Researcher: The target is a DUF6894 domain-containing protein from Pseudomonadota: MPRYFFHTQIGEDVISDPTGIELRDPDAAWEAARETIRAALRHPQDQARLMTACLVVADADGEVVLEFPFSEAVALPADGTPTRH

The starting antibody Fv, numbered sequentially along its heavy (H:) and light (L:) chains, is: VH: DVQLQESGPSLVKPSQTLSLTCSVTGDSISSSRWSWIRKFPGNRLEYMGYVRSGGKTYYNPSLKSRISITRDTSKNQYYLDLNSVTTEDTATYYCANDFNFYWGQGTLVTVSA VL: DIVLTQSPATLSVTPGNSVSLSCRASQSVFKFLHWYQQKSHESPRLLIKYSSTLASGIPSRFRGRGRGTRFRLSINSVETEDFGMYFCQQLIGRFYTFGGGTKLEIK

This is the structural model for those sequences.
Amino acid sequence: MPRYFFHTQIGEDVISDPTGIELRDPDAAWEAARETIRAALRHPQDQARLMTACLVVADADGEVVLEFPFSEAVALPADGTPTRH
Amino acid sequence: DVQLQESGPSLVKPSQTLSLTCSVTGDSISSSRWSWIRKFPGNRLEYMGYVRSGGKTYYNPSLKSRISITRDTSKNQYYLDLNSVTTEDTATYYCANDFNFYWGQGTLVTVSA
Amino acid sequence: DIVLTQSPATLSVTPGNSVSLSCRASQSVFKFLHWYQQKSHESPRLLIKYSSTLASGIPSRFRGRGRGTRFRLSINSVETEDFGMYFCQQLIGRFYTFGGGTKLEIK
Repeated sequence: MPRYFFHTQIGEDVISDPTGIELRDPDAAWEAARETIRAALRHPQDQARLMTACLVVADADGEVVLEFPFSEAVALPADGTPTRH
Repeated sequence: DVQLQESGPSLVKPSQTLSLTCSVTGDSISSSRWSWIRKFPGNRLEYMGYVRSGGKTYYNPSLKSRISITRDTSKNQYYLDLNSVTTEDTATYYCANDFNFYWGQGTLVTVSA
Repeated sequence: DIVLTQSPATLSVTPGNSVSLSCRASQSVFKFLHWYQQKSHESPRLLIKYSSTLASGIPSRFRGRGRGTRFRLSINSVETEDFGMYFCQQLIGRFYTFGGGTKLEIK
């Protein structure tokens, strides 16, 4: 399975994901990113800052596959739980 | 309420630089992803490039030698420069926010001798 | 490079009838495809995001479906305000490229 890296862009800062996670495809990466964001937003002290953040999903070659704004995670309906290792 | 508005000249001569400003109100351009898109006669849309949070810029390879996108966060504006224009660059130019789906009204730029 | 091919190029319809517009990608974009409407002298308006999610304020007569390389936009009971251009846009990678458009016009 491909490995995807979930970096967080907040303003000028980037919080890099050094490990990544193996997921089936970019749809699984989208659902994993969405759940990660929703979990982070349950902490109310960070919500205002995080609502302007973006999750950048990259492949093992460092190529950007998709970008996922934190604000979209709360706006879109859930389709199901992605499979994780 | 987020609003984007393009401004700049409506007529540019061949070989000159086309320069446009996008003025943004209701949101800060220091975050998110802010793009330039153009619509040619005949209704074809071309994604030109963007500036993102952190100030990094990325350009469509078809334009990379001619295009520059910059920003001024203190004015909440970002800019398009397209060098060495020809009549084929005649289009309606839009600024847009890629993540929140806001578009400017568009500005027609005609390249003519 | 991902190419989006929209068909038909022009679609003539009598108001009250239903239509379906096609967008085909040269490689899989999974569900990462938006649909826009653009009326004469207006900016593009988002209709459908991520293949099938109706954008805020868009009437339910618009419906999107598809995944991978084949996508469709349906308009049930076309109204006179629906005439104009329709574009698909893909979201894979850095550059969010567009299809060539479908013109919806009165028959």

Modeller: All structures and binding changes here are computed predictions, not lab measurements.

Researcher: The first round swaps G to N at position H:54, where the glycine makes a backbone hydrogen bond with target G11. What happens?

Modeller: Predicted binding is weaker, so the start remains the reference, our best design so far. The asparagine hydrogen-bonds to target Q9 and rests against E12, while H:S53 bonds to G11 instead. These contacts may not make up for losing glycine's flexibility.

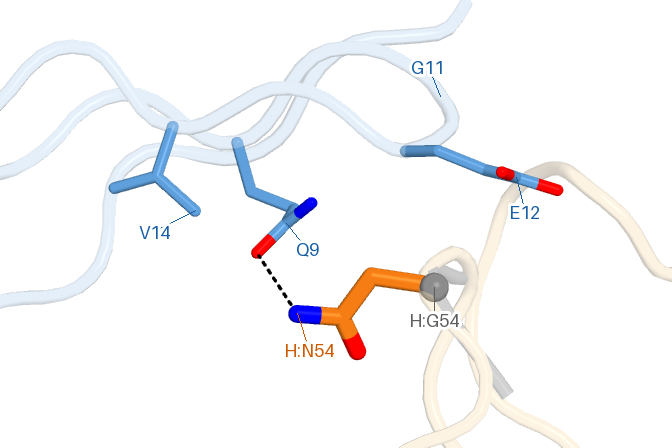
G to N at H:54 near target Q9, G11 and E12, with the old side chain gray, the new one orange and target residues blue. Throughout, dashed lines are the polar contacts of just the one model drawn; the description keeps to bonds found in a majority of the models.

Researcher: What about F to M at position L:32? That ring lies against target P26, W30 and L66.

Modeller: It strengthens predicted binding and becomes the reference. Methionine keeps target W30 and L66, and L:F30 now reaches L66 too, although some contacts elsewhere disappear. A flexible hydrophobic chain probably fits this patch more comfortably than a rigid ring.

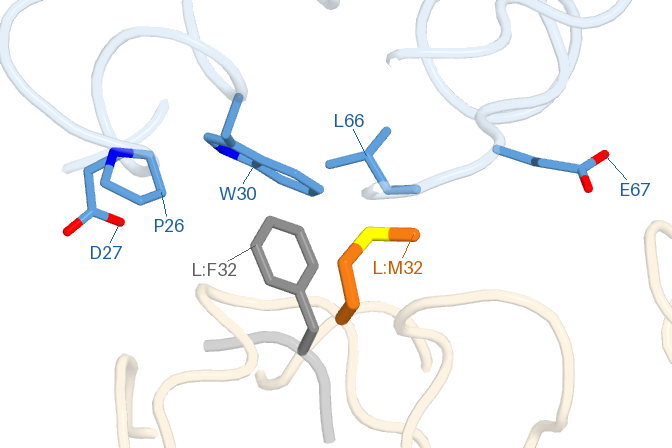
F to M at L:32, with target P26, W30 and L66.

Researcher: H:D98 has no consistent contact with the target. How does D to Y fare there?

Modeller: Predicted binding weakens. The tyrosine does reach target P69, so the cost may lie elsewhere: L:R67 loses its salt bridge to target D27.

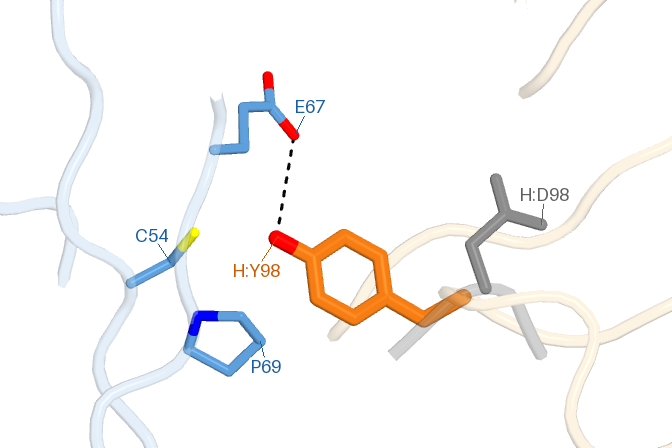
D to Y at H:98, with target C54, E67 and P69.

Researcher: And Y to G at position H:50, which only grazes target E67?

Modeller: The prediction is weaker binding. Glycine makes no lasting contact, but so small a loss hardly explains the result. The ring may support neighbouring binder residues.

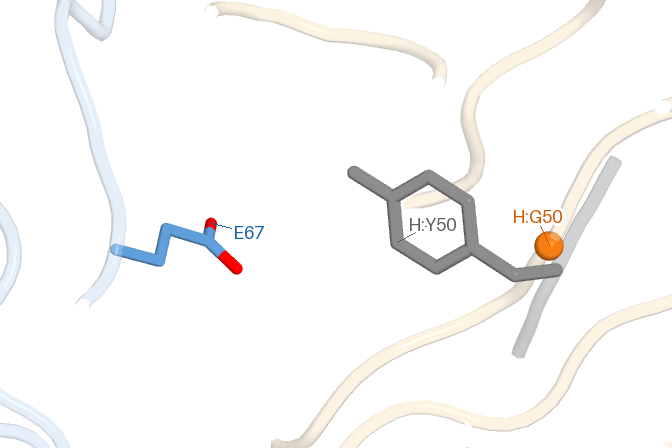
Y to G at H:50, with target E67.

Researcher: Next come S to N at position H:53, G to S at H:54 and F to D at H:99. In the reference, H:S53 touches target G11, H:G54 hydrogen-bonds to E12, and H:F99 covers C54, E67 and P69.

Modeller: Predicted binding is far weaker, and no reliable arrangement of the complex emerges. Putting a carboxylate beside target E67 in place of a ring is a plausible cause, though the swaps cannot be separated.

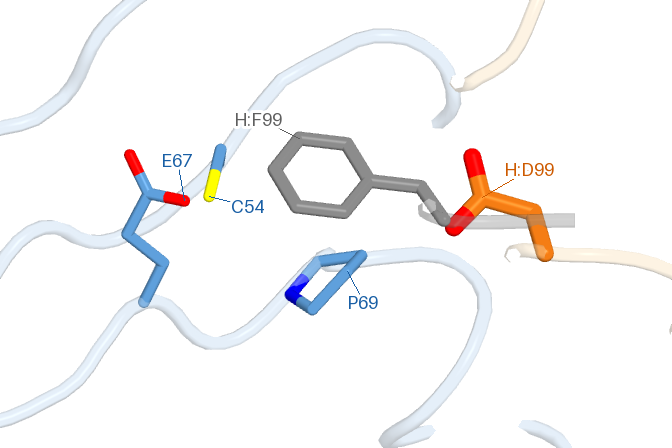
F to D at H:99, with target C54, E67 and P69.

Researcher: Suppose it is F to Y at position H:99, with R to Q at H:33 and I to R at L:92? H:R33 forms a salt bridge with target E67, and L:I92 brushes V65 and L66.

Modeller: Modelled binding is much weaker than for the reference, and the antibody cannot be placed with confidence. Glutamine cannot form that salt bridge, and the other swaps bring polar groups toward hydrophobic surfaces. Any of them could contribute.

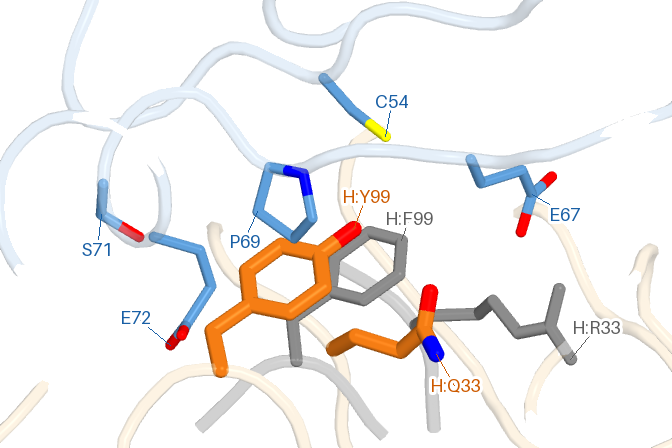
F to Y at H:99 and R to Q at H:33, with target C54, E67 and P69.

Researcher: Now take S to A at position H:53, F to Y at L:30 and K to R at L:31. The serine touches target G11, the phenylalanine P26, D27, V65 and L66, and the lysine W30.

Modeller: Together they give stronger predicted binding, and all three enter the reference. H:A53 meets target Q9, and L:Y30 lies along D25, P26 and D27. L:R31 keeps W30, forms salt bridges with D27 and E31, and adds a backbone hydrogen bond to D27. Arginine's broad charged group seems suited to this acidic helix, but its share of the gain is not isolated.

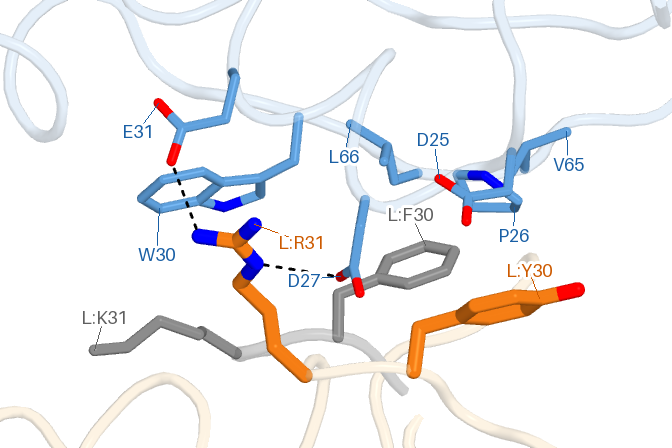
F to Y at L:30 and K to R at L:31, with target P26, D27, W30 and E31.

Researcher: What of G to S at position H:54, R to K at L:94 and F to N at L:95? The glycine bonds to target G11's backbone, the arginine rests on V64, and the phenylalanine has no regular target partner.

Modeller: Predicted binding falls sharply, leaving no trustworthy structure to inspect. Losing the glycine is a suspect, given the earlier asparagine result, but the light-chain swaps could also disturb their loop.

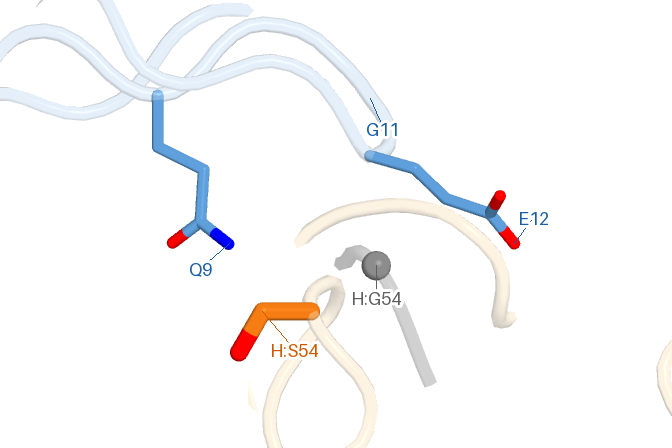
G to S at H:54, with target Q9, G11 and E12.

Researcher: Does I to L at position L:92 matter? The isoleucine only skims target V65.

Modeller: Binding is predicted to be stronger, and this becomes the reference. Leucine settles against target P26 and V65, while L:T53 regains contact with target L76. Branching farther from the backbone probably helps it reach this hydrophobic surface.

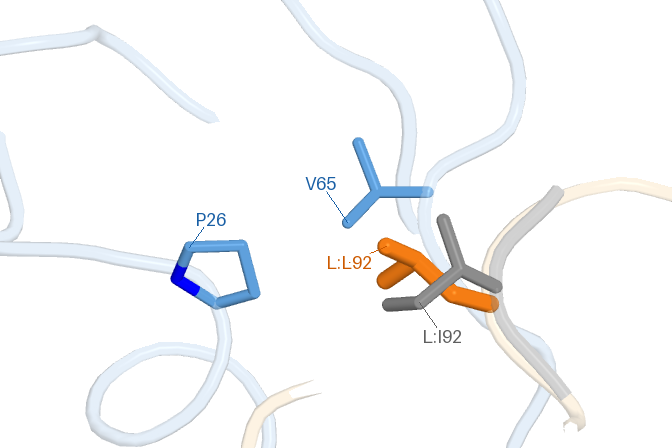
I to L at L:92, with target P26 and V65.

Researcher: Consider M to Q at position L:32, K to Y at L:49 and R to G at L:94. The methionine contacts target W30 and L66, the lysine pairs with E72, and the arginine touches V64.

Modeller: The outcome is far weaker predicted binding. The antibody shifts, with L:Q32 bonding to target D27, L:Y49 touching L76 and L:G94 left without a partner. H:F99 also slips off target C54 and E67. The new contacts probably cannot replace the lost packing and salt bridge.

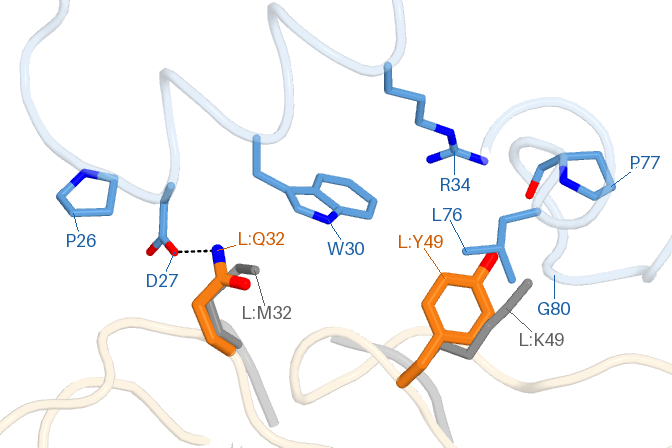
K to Y at L:49 and M to Q at L:32 near target D27, W30 and L76, with the old binder overlaid on the new pose.

Researcher: How about F to H at position H:99, R to F at L:31 and G to L at L:93? H:F99 covers target C54, E67 and P69, L:R31 pairs with D27 and E31, and L:G93 bonds backbone to backbone with V65.

Modeller: They weaken predicted binding greatly, and the binding geometry is uncertain. Possible reasons include a more polar ring, a missing positive charge and crowding where the backbones meet.

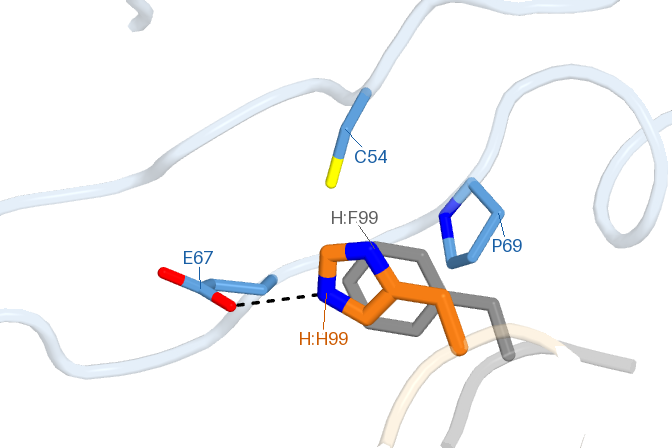
F to H at H:99, with target C54, E67 and P69.

Researcher: And S to T at position H:30, in faint contact with target G11 and E12?

Modeller: Predicted binding is essentially unchanged, so the reference keeps serine. Threonine makes the same marginal contacts, suggesting its extra methyl has little to engage.

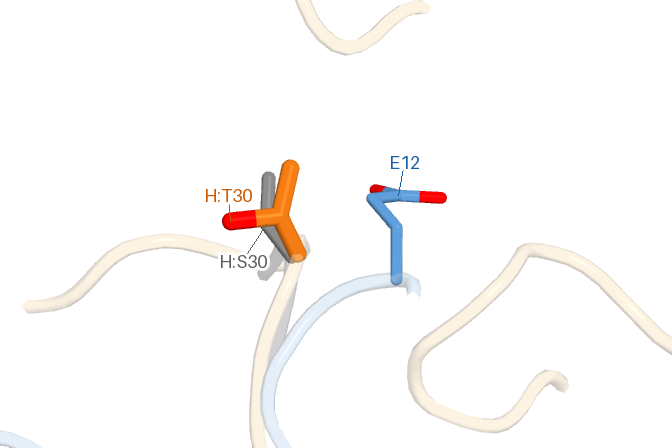
S to T at H:30, with target E12.

Researcher: What does R to K at position H:33 do, given that arginine's salt bridge with target E67?

Modeller: It makes predicted binding weaker. Lysine keeps the bridge, but nearby hydrogen bonds rearrange, H:A53 leaves target Q9, and L:M32 leaves target L66. Arginine's shape apparently matters as well as its charge.

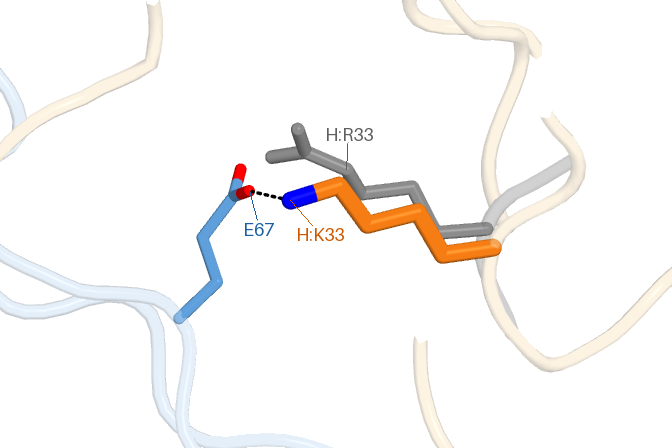
R to K at H:33, with target E67.

Researcher: L:L92 sits against target P26 and V65. What follows from L to M there?

Modeller: Computed binding stays about level, and leucine is retained. Methionine holds target P26 without V65, which suggests that reaching P26 was the useful part of replacing isoleucine.

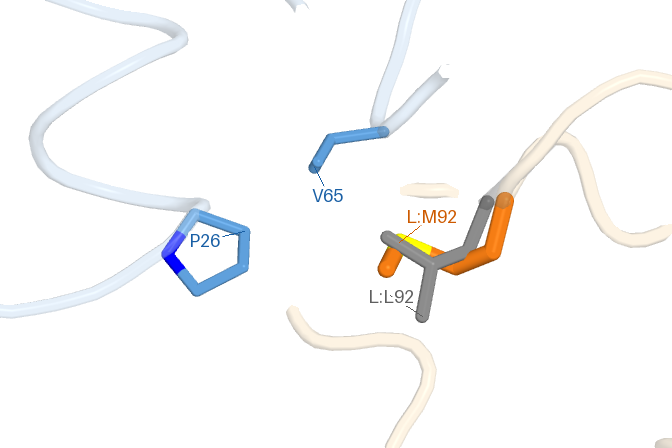
L to M at L:92, with target P26 and V65.

Researcher: Then take L to T at that position, with Y to F at L:30 and G to D at L:93. The tyrosine lies along target D25, P26 and D27, and the glycine bonds to V65's backbone.

Modeller: Predicted binding is much weaker. L:F30 keeps target D25 and P26, but L:T92 loses its packing and L:D93 loses the backbone bond. Since earlier references carried L:F30, the other two swaps look the likelier causes.

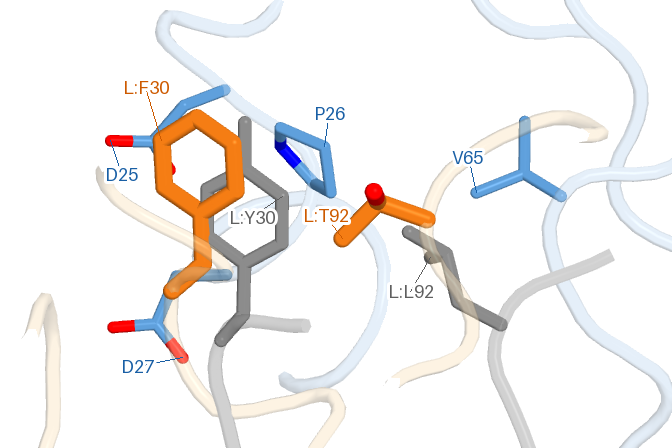
Y to F at L:30 and L to T at L:92, with target D25, P26, D27 and V65.

Researcher: What if the only swap is Y to G at position L:30, the ring over target D25 to D27?

Modeller: Weaker binding is predicted. Glycine merely brushes target D27, and L:R31 stops packing against E31. The ring probably both covers this surface and steadies its neighbour.

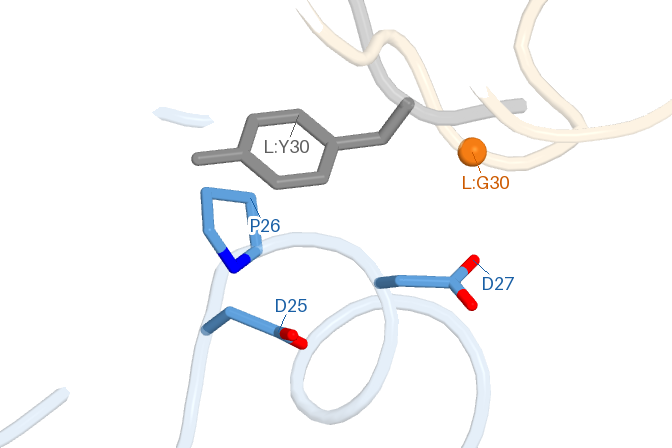
Y to G at L:30, with target D25, P26 and D27.

Researcher: Another round combines Y to W at that position with S to N at H:32 and Y to R at L:50. H:S32 grazes target T52, while L:Y50 contacts W30, E72 and L76.

Modeller: Modelled binding drops steeply. The antibody moves, L:W30 touches target D25 and P26, and H:N32 remains peripheral. L:R50 keeps only target W30, and L:R31 loses its packing on W30 and E31. Changing both aromatics may upset the fit around this helix.

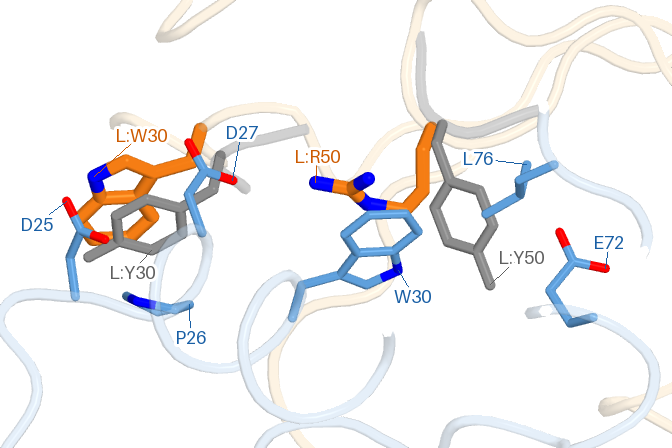
Y to W at L:30 and Y to R at L:50, with target P26, W30, E72 and L76.

Researcher: And S to Q at position H:30, S to Y at H:31 and K to N at L:49? H:S30 lightly touches target G11 and E12, H:S31 skims T52, and L:K49 pairs with E72.

Modeller: Predicted binding comes out far weaker. H:Q30 reaches target T52, H:Y31 meets M51, T52 and S71, and L:N49 bonds to G80's backbone. However, the antibody is repositioned, and the salt bridges from H:33 to target E67 and from L:49 to E72 are gone, which probably outweighs the added packing.

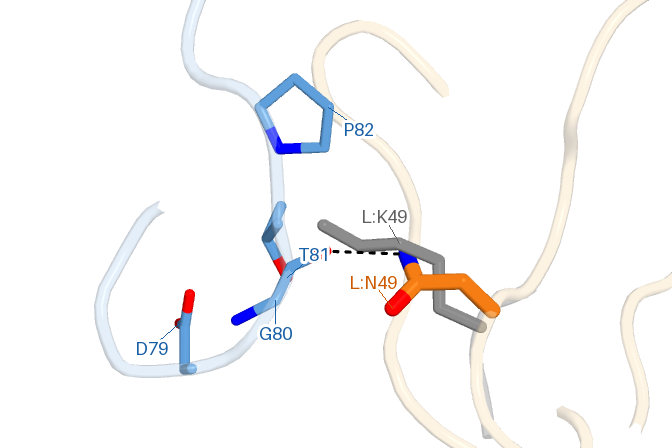
K to N at L:49 near target D79, G80 and T81, with the old binder overlaid on the new pose.

Researcher: Which design is best overall?

Modeller: The one carrying H:A53, L:Y30, L:R31, L:M32 and L:L92, whose predicted binding is far stronger than the start's, with a confidently modelled interface. Its sequence is: VH: DVQLQESGPSLVKPSQTLSLTCSVTGDSISSSRWSWIRKFPGNRLEYMGYVRAGGKTYYNPSLKSRISITRDTSKNQYYLDLNSVTTEDTATYYCANDFNFYWGQGTLVTVSA VL: DIVLTQSPATLSVTPGNSVSLSCRASQSVYRMLHWYQQKSHESPRLLIKYSSTLASGIPSRFRGRGRGTRFRLSINSVETEDFGMYFCQQLLGRFYTFGGGTKLEIK

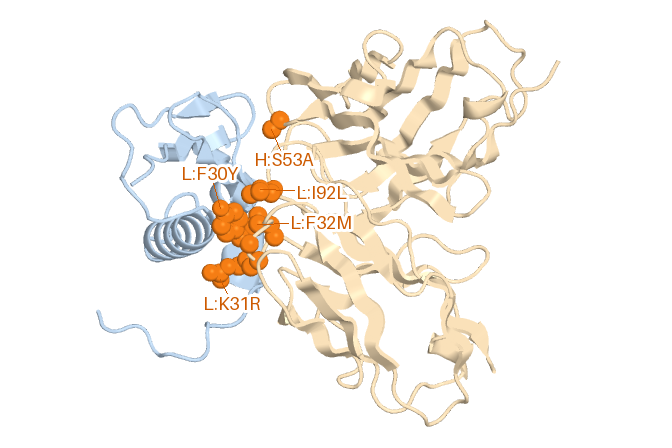
The final complex, with the target pale blue, the binder pale orange and side chains that differ from the start as orange spheres.

Researcher: So what does this target want from a binder?

Modeller: The predictions favor positive charges facing its acidic residues: H:R33 and H:R52 at target E67, H:R71 at E12, L:R31 at D27 and E31, L:R67 at D27, and L:K49 at E72. At H:33, arginine does better than lysine.

They also favor fitted hydrophobic packing: methionine at L:32 against target W30 and L66, leucine or methionine at L:92 against P26, and aromatic rings at L:30, L:50 and H:99. Glycine suits H:54 and L:93, where the binder's backbone makes the bonds. The evidence for L:31, L:49, L:50, L:93 and H:99 comes from combined swaps, and that for H:52, H:71 and L:67 from contacts alone.

The predictions argue against stripping the rings from L:30 or H:50, putting polar residues on the hydrophobic patches, and gaining peripheral contacts at the expense of the central packing and salt bridges.